# Reshaping an antibody interface against a ubiquitin-like domain

The target is a ubiquitin-like domain-containing protein from Microbotryomycetes.

Target sequence: MSEERQEVPEVKPQAEHVSLKIAGQGFPDLMIKVKKTTKLQKMMAAYCERAGKSLSEVRFMFDGVKLRGDQNVASLDIDDDEEEVMIEVASEAVGGSSL

Starting antibody Fv, numbered sequentially along each chain: VH: QVQLVQSGAEVKKPGASVKVSCKASGYTFTKHRINWMRQAPGQGLEWMGWIFPLNGDTTYADKFQGRVTFTLDTSISTAYMELSRLRSDDTAVYYCARALRGMTNGVLKYWGQGTLVTVSS VL: DVVMTQSPLSLPVTLGQPASISCRSSQSLVYSKLFTFLHWYLQKPGQSPQLLIYLASNRRSGVPDRFSGSGSGTDFTLKISRVEAEDVGVYYCMQSLQGPYTFGQGTKLEIK

A model of the two together, with the target as the first chain:
Amino acid sequence: MSEERQEVPEVKPQAEHVSLKIAGQGFPDLMIKVKKTTKLQKMMAAYCERAGKSLSEVRFMFDGVKLRGDQNVASLDIDDDEEEVMIEVASEAVGGSSL
Amino acid sequence: QVQLVQSGAEVKKPGASVKVSCKASGYTFTKHRINWMRQAPGQGLEWMGWIFPLNGDTTYADKFQGRVTFTLDTSISTAYMELSRLRSDDTAVYYCARALRGMTNGVLKYWGQGTLVTVSS
Amino acid sequence: DVVMTQSPLSLPVTLGQPASISCRSSQSLVYSKLFTFLHWYLQKPGQSPQLLIYLASNRRSGVPDRFSGSGSGTDFTLKISRVEAEDVGVYYCMQSLQGPYTFGQGTKLEIK
Repeated sequence: MSEERQEVPEVKPQAEHVSLKIAGQGFPDLMIKVKKTTKLQKMMAAYCERAGKSLSEVRFMFDGVKLRGDQNVASLDIDDDEEEVMIEVASEAVGGSSL
Repeated sequence: QVQLVQSGAEVKKPGASVKVSCKASGYTFTKHRINWMRQAPGQGLEWMGWIFPLNGDTTYADKFQGRVTFTLDTSISTAYMELSRLRSDDTAVYYCARALRGMTNGVLKYWGQGTLVTVSS
Repeated sequence: DVVMTQSPLSLPVTLGQPASISCRSSQSLVYSKLFTFLHWYLQKPGQSPQLLIYLASNRRSGVPDRFSGSGSGTDFTLKISRVEAEDVGVYYCMQSLQGPYTFGQGTKLEIK
């Protein structure tokens, strides 16, 4: 039976989309709005297409952690009240990868 | 609602240490850096550094290096600032503030209420 | 250290009139096109500072649109299109591009 009438009507809105701003020194800035269910590979591919880069040339980081294409946006665990979400893009190491 | 609640005012003598607490609620404590600032009476704001609860990393402003220590108790979502070898010019209101994530960790969105520390002989 | 210089330090304003506060940094605060690490805070009398503008020109959610930030490089401006009584307090610019993060000296806005 209904407990709905006793619930406080102040339900925090849940955003379905996140605006991701991608930036890096020597890289073009781009803003991409995506659903939380979107795989990060889609964001990465969209960035690379607009930036004229291949996916193998770059890496994407958030909170100092390299992002994987098989993650979805929800895995970043961004709060709805976060004013700014910056994804860092940088060159991927080539041939001389160090430990 | 994000809230930062600090410990109460302290009166200390020169040479002592003070430890100010900052209890966070309303968000996942490990996701956001906590910055510490102070403000001497009638003066402007001064940044002291930050701590990242995810991994315990710290950065201290050079002026405070060697005298300030930031610590955490993640089980109670609390950050601490300890300042040692207190001098009278350490008299100030001390603030904690929660930043945005990542490289925007200097964007201080939520502030504690401040803790007055008075250093007098 | 990056030095932040505000002017004026004291700003008496008639209610309903515009106000403008300047902030100059000793080094460029530009990281990229979208990211200039200059922020504005208001400290109302007896209160903790509150974020108004982040990354030079973005208003924090809930800040009235009479507040606007502009500028790039080393020269920044906070504008209030029509000053209200609740705008009284001390305004601080802050840079967070390089450690130590540094604040301007503050601009005290008062109603005359």

All structures and outcomes described here are computed predictions, and none has been measured.

## CDR-L1 and CDR-H1

The first trial makes VL K33S. The original lysine rests against target Asp29 and hydrogen-bonds to it through the backbone. The mutation is predicted to be harmless, with no clear gain, so the starting design remains the running best. Serine keeps the backbone bond and adds one from its hydroxyl, which may offset the lost packing.

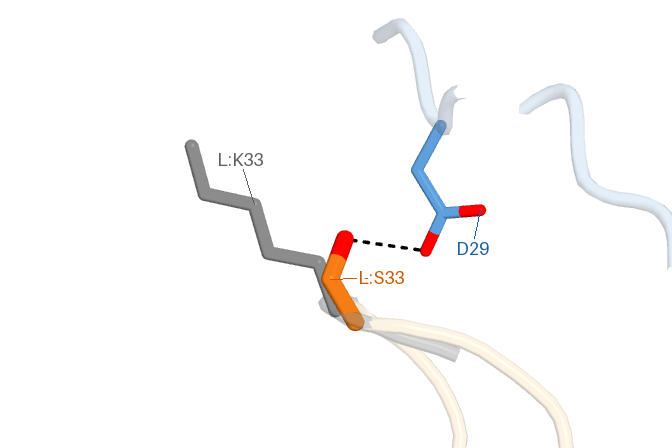
VL K33S beside target Asp29, with the old side chain gray, the new one orange and the target blue. These views use one predicted model apiece and draw its polar contacts as dashes; the text goes by what most predictions agree on, which may be fewer bonds.

Next comes VH K31L, replacing a lysine that forms salt bridges with target Asp77 and Asp79 and bonds to the Asp77 backbone. This is predicted to be helpful and is carried forward. Leucine only packs against Asp77, but the pose shifts: VH Arg98 and VH Lys109 now pair with target Asp79, and VH Asn105 bonds to target Asp63, while VH Arg101 loses some contacts. The benefit may come from this rearrangement more than from leucine itself.

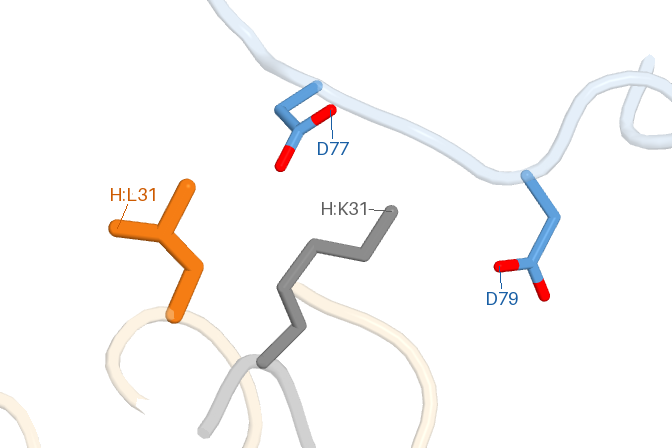
VH K31L with target Asp77 and Asp79.

## CDR-H3 and the light-chain loops

The third trial combines VH M103D and VH Y110F. The methionine lies against target Met86 and Glu88, while the tyrosine only grazes target Asp79. The pair is predicted to be harmful and is dropped. VH Asp103 still touches Met86 but puts a negative charge beside Glu88, and VH Phe110 stays marginal. Repulsion is a plausible cause, though neither mutation is tested alone.

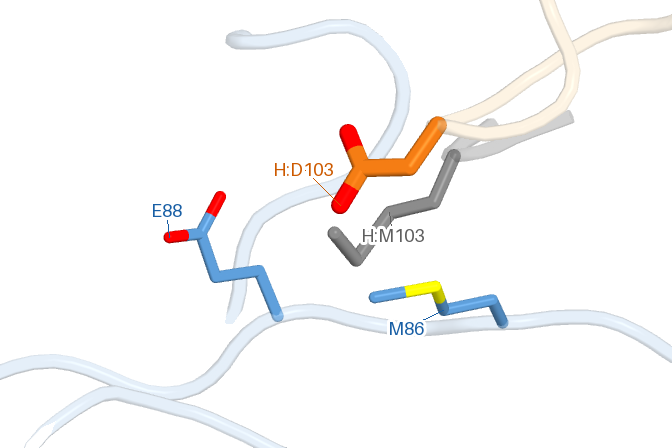
VH M103D near target Met86 and Glu88, with the old binder overlaid on the new pose.

VL L34P changes a leucine that contacts target Lys21 and Asp29 and makes a backbone hydrogen bond to the latter. The prediction is that it is harmful, so leucine stays. Proline hardly reaches Lys21, the pose moves, and VL Ser32 and VL Lys33 also lose their bonds to Asp29. Proline has no amide hydrogen and restricts the backbone, which probably disrupts this loop's hold.

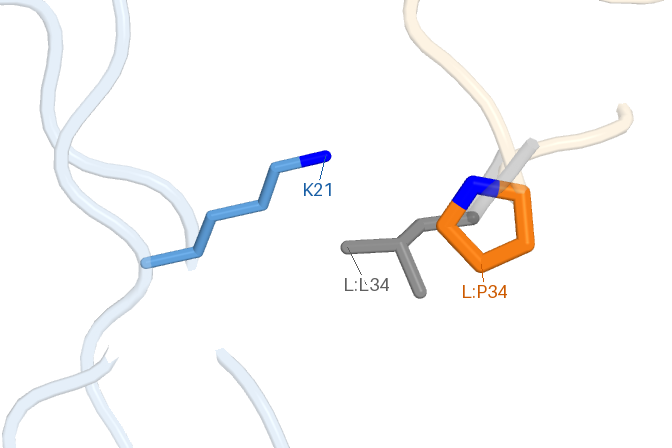
VL L34P near target Lys21, with the old binder overlaid on the new pose.

VH K109N replaces a lysine that bridges to target Asp79, Asp81 and Glu82. It is predicted to be very harmful and is discarded. The variant cannot be placed reliably on the target, so its contacts are unknown. A short, neutral asparagine is presumably a poor substitute for a positive charge amid three carboxylates.

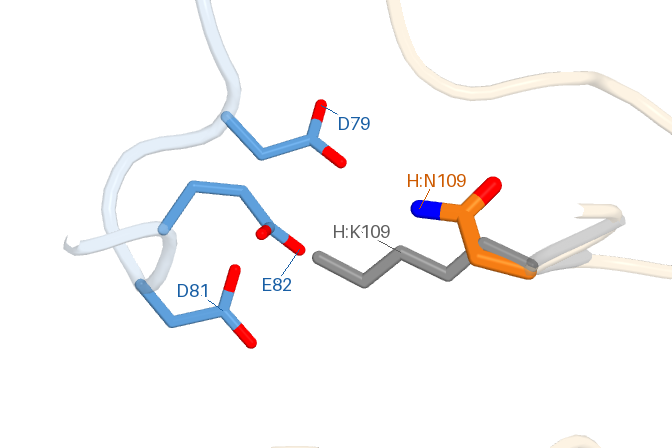
VH K109N superimposed on the earlier design's pose, with target Asp79, Asp81 and Glu82.

The sixth trial pairs VL K33S with VL F35I. Here the lysine makes only its backbone bond to target Asp29, and the phenylalanine covers target Lys21, Ala23 and Met86. Together they are predicted to be helpful, and both join the running best. Serine adds a bond to Asp29, while isoleucine touches only Met86. Since VL K33S alone made little difference earlier, the gain may lie with isoleucine or the combination; the contacts do not explain why less packing would help.

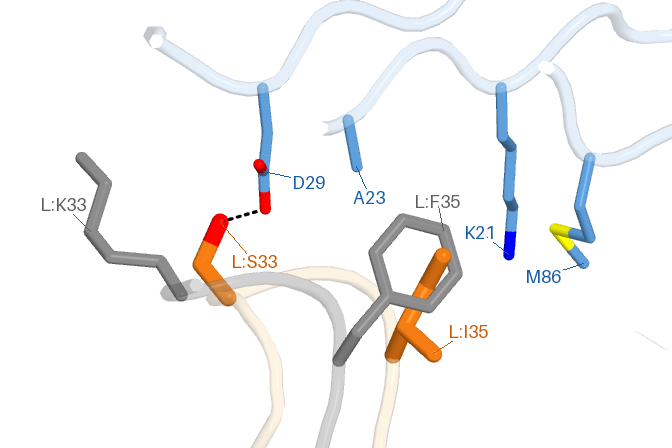
VL F35I and VL K33S with target Lys21, Ala23, Asp29 and Met86.

Three VL mutations follow: Y31W, I35Y and Y54K. VL Tyr31 lies along target Ala23, Gly24 and Gln25, bonding to the Gln25 backbone. VL Ile35 touches target Met86, and the framework residue VL Tyr54 bonds to target Glu82. The set is predicted to be harmful and is not kept. Tryptophan loses Gln25, the new tyrosine spans target Lys21, Ala23 and Met86, and lysine forms a salt bridge with Glu82. Two bulkier rings may fit this loop poorly, but no single cause is isolated.

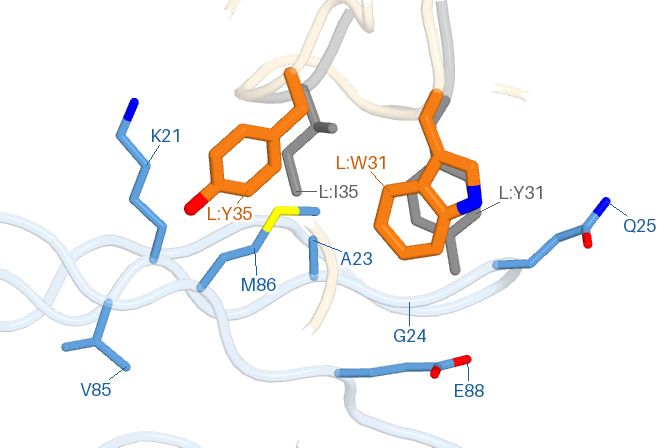
VL Y31W and VL I35Y with target residues including Lys21, Ala23, Gly24, Gln25 and Met86.

The eighth trial makes VH G102E and VL N58F. The glycine's backbone bonds to target Asp63, and the asparagine just brushes target Lys21 and Glu84. This combination is predicted to be strongly harmful, leaving the running best unchanged. Glutamate keeps the backbone bond and phenylalanine settles on target Glu84 and Met86, but the pose shifts, and VH Phe52 and VH Leu100 lose their packing. Added bulk, or added negative charge near an acidic surface, could be responsible.

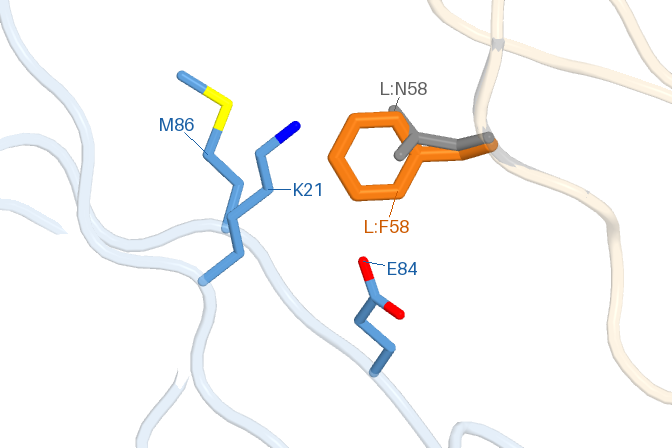
VL N58F with target Lys21, Glu84 and Met86, the old binder overlaid on the new pose.

## Around target Phe62, Asp63 and Asp77

VH R101I replaces an arginine that leans on target Phe62, pairs with Asp63 and bonds to the backbone of Leu76. The mutation is predicted to be harmful, and arginine is retained. Isoleucine nestles among target Phe62, Leu76, Ile78 and Val85, but this wider hydrophobic contact apparently cannot repay the lost polar interactions.

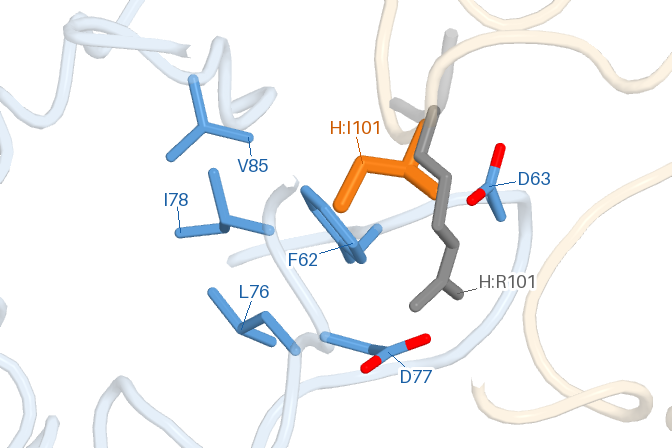
VH R101I with target Phe62, Asp63, Leu76, Asp77, Ile78 and Val85.

The tenth trial brings together VH L31D, VH F52Y and VL N58K. The leucine touches target Asp77, the phenylalanine rests on target Asp63, and the asparagine skims target Lys21 and Glu84. The trio is predicted to be helpful and becomes the running best. VH Tyr52 keeps its packing and adds a hydrogen bond to Asp63, whose backbone now also bonds to VH Arg33. VH Arg101 moves its bond from the backbone of target Leu76 to that of Asp77. VL Lys58 scarcely contacts Glu84, and VH Asp31 sits near the like charge of Asp77. The richer network around Asp63 may outweigh that repulsion, although the credit cannot be divided.

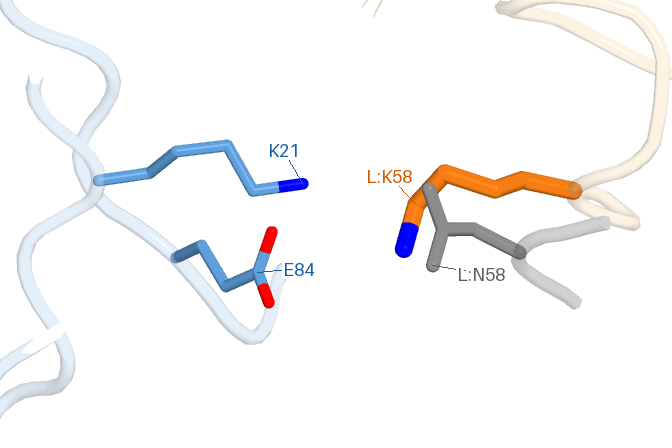
VL N58K with target Lys21 and Glu84.

VH R101K alters the arginine that now engages target Phe62, Asp63 and the Asp77 backbone. It is predicted to be harmful and is set aside. Lysine keeps Phe62 and bonds to the target Leu76 backbone, but makes no salt bridge with Asp63. VH Arg33 and VH Tyr52 lose their bonds to Asp63 too. Charge alone seems insufficient: arginine's broad guanidinium group can serve several partners at once.

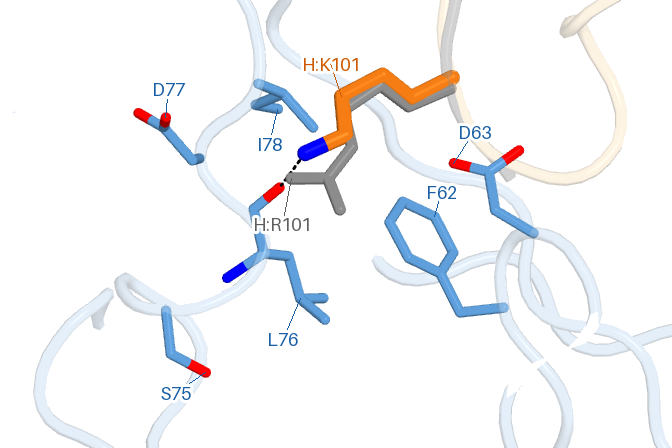
VH R101K with target Phe62, Asp63 and Ser75 through Ile78.

The twelfth trial combines VH Y52F, VH R101K and VL L34P. The tyrosine and arginine both hold target Asp63, while the leucine contacts target Lys21 and Asp29. Predicted to be very harmful, the set is rejected. Phenylalanine merely packs against Asp63, lysine lacks the salt bridge, and proline makes no lasting contact. Weakening two separate patches probably explains the size of the loss.

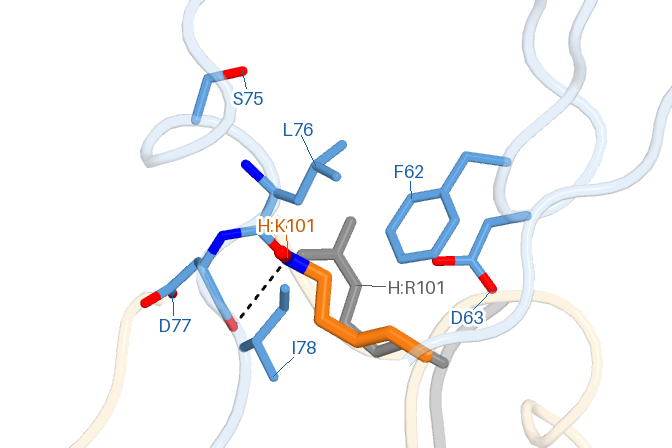
VH R101K in the triple variant, with target Phe62, Asp63 and Ser75 through Ile78.

VH R101K is then paired with VL S61H. The arginine has the same three partners, and the serine touches target Asp81. This pair is predicted to be harmful, so the running best stands. Histidine simply preserves the Asp81 contact, while the bonds to target Asp63 disappear as they do with lysine alone, suggesting the same cause.

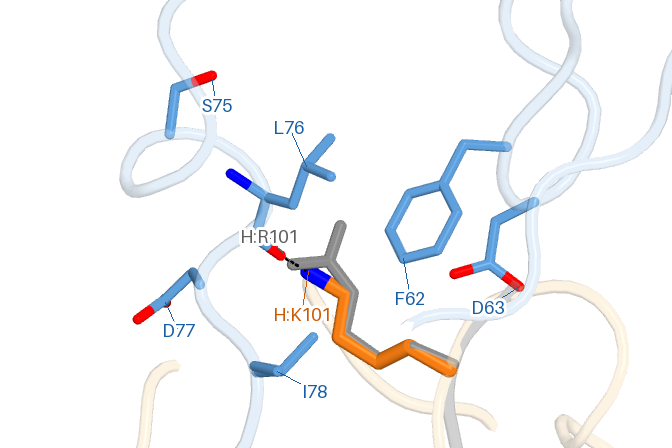
VH R101K in the double variant, with target Phe62, Asp63 and Ser75 through Ile78.

Another trial makes VH R101L and VH M103L. The arginine spans target Phe62, Asp63 and Asp77. The methionine contacts target Ala23, Met86, Ile87, Glu88 and Leu99, with a backbone-to-backbone bond to Met86. The change is predicted to be severely harmful and is dropped. VH Leu103 keeps everything except Leu99. VH Leu101 offers only packing, and VH Arg33 and VH Tyr52 again lose their bonds to Asp63. That loss likely matters, and the shorter reach of VH Leu103 may add to it.

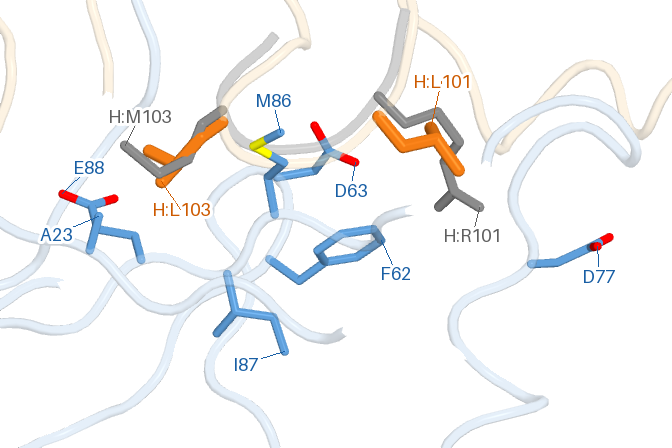
VH M103L and VH R101L with target residues including Phe62, Asp63, Met86 and Glu88.

The fifteenth trial makes VH D31K, VH N105Q and VL L34P. The aspartate lies near target Asp77, the asparagine bonds to target Asp63 and the Leu99 backbone, and the leucine holds target Lys21 and Asp29. These mutations are jointly predicted to be very harmful, and none is kept. Lysine packs against Asp77, but glutamine finds no steady partner and proline only grazes Asp29. The pose shifts, and VH Tyr52 leaves Asp63. Damage at both Asp29 and Asp63 plausibly overwhelms any relief from removing a like charge.

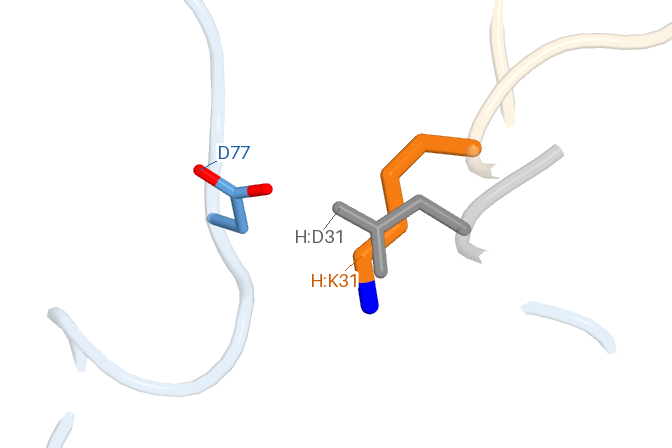
VH D31K beside target Asp77.

## The whole interface

The best design overall comes from the tenth trial. It carries VH K31D and F52Y with VL K33S, F35I and N58K, and is predicted to be far better than the start, with a confidently modelled interface.

Final sequence: VH: QVQLVQSGAEVKKPGASVKVSCKASGYTFTDHRINWMRQAPGQGLEWMGWIYPLNGDTTYADKFQGRVTFTLDTSISTAYMELSRLRSDDTAVYYCARALRGMTNGVLKYWGQGTLVTVSS VL: DVVMTQSPLSLPVTLGQPASISCRSSQSLVYSSLITFLHWYLQKPGQSPQLLIYLASKRRSGVPDRFSGSGSGTDFTLKISRVEAEDVGVYYCMQSLQGPYTFGQGTKLEIK

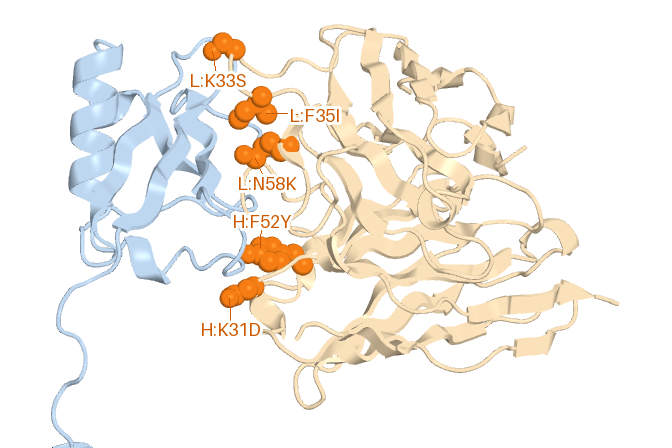
The final complex, with the target pale blue, the binder pale orange and side chains that differ from the start as orange spheres.

The predictions favor precisely placed positive charges and hydrogen bonds against this acidic surface. VH 109 suits lysine, facing target Asp79, Asp81 and Glu82. VH 101 prefers arginine to lysine or isoleucine, engaging target Asp63 alongside VH Arg33, Tyr52 and Asn105. VH Met103 supplies flexible hydrophobic packing around target Met86, while VL Ser32, Ser33 and the Leu34 backbone hold target Asp29. The favored designs also have isoleucine instead of an aromatic ring at VL 35, though that evidence comes from combined mutations.

The predictions argue against proline at VL 34, asparagine at VH 109 and replacing VH Arg101. Less certainly, they disfavor acidic residues at VH 102 and 103. Nor does every target carboxylate call for a positive partner: at VH 31, the modelled design improves when lysine gives up its salt bridges.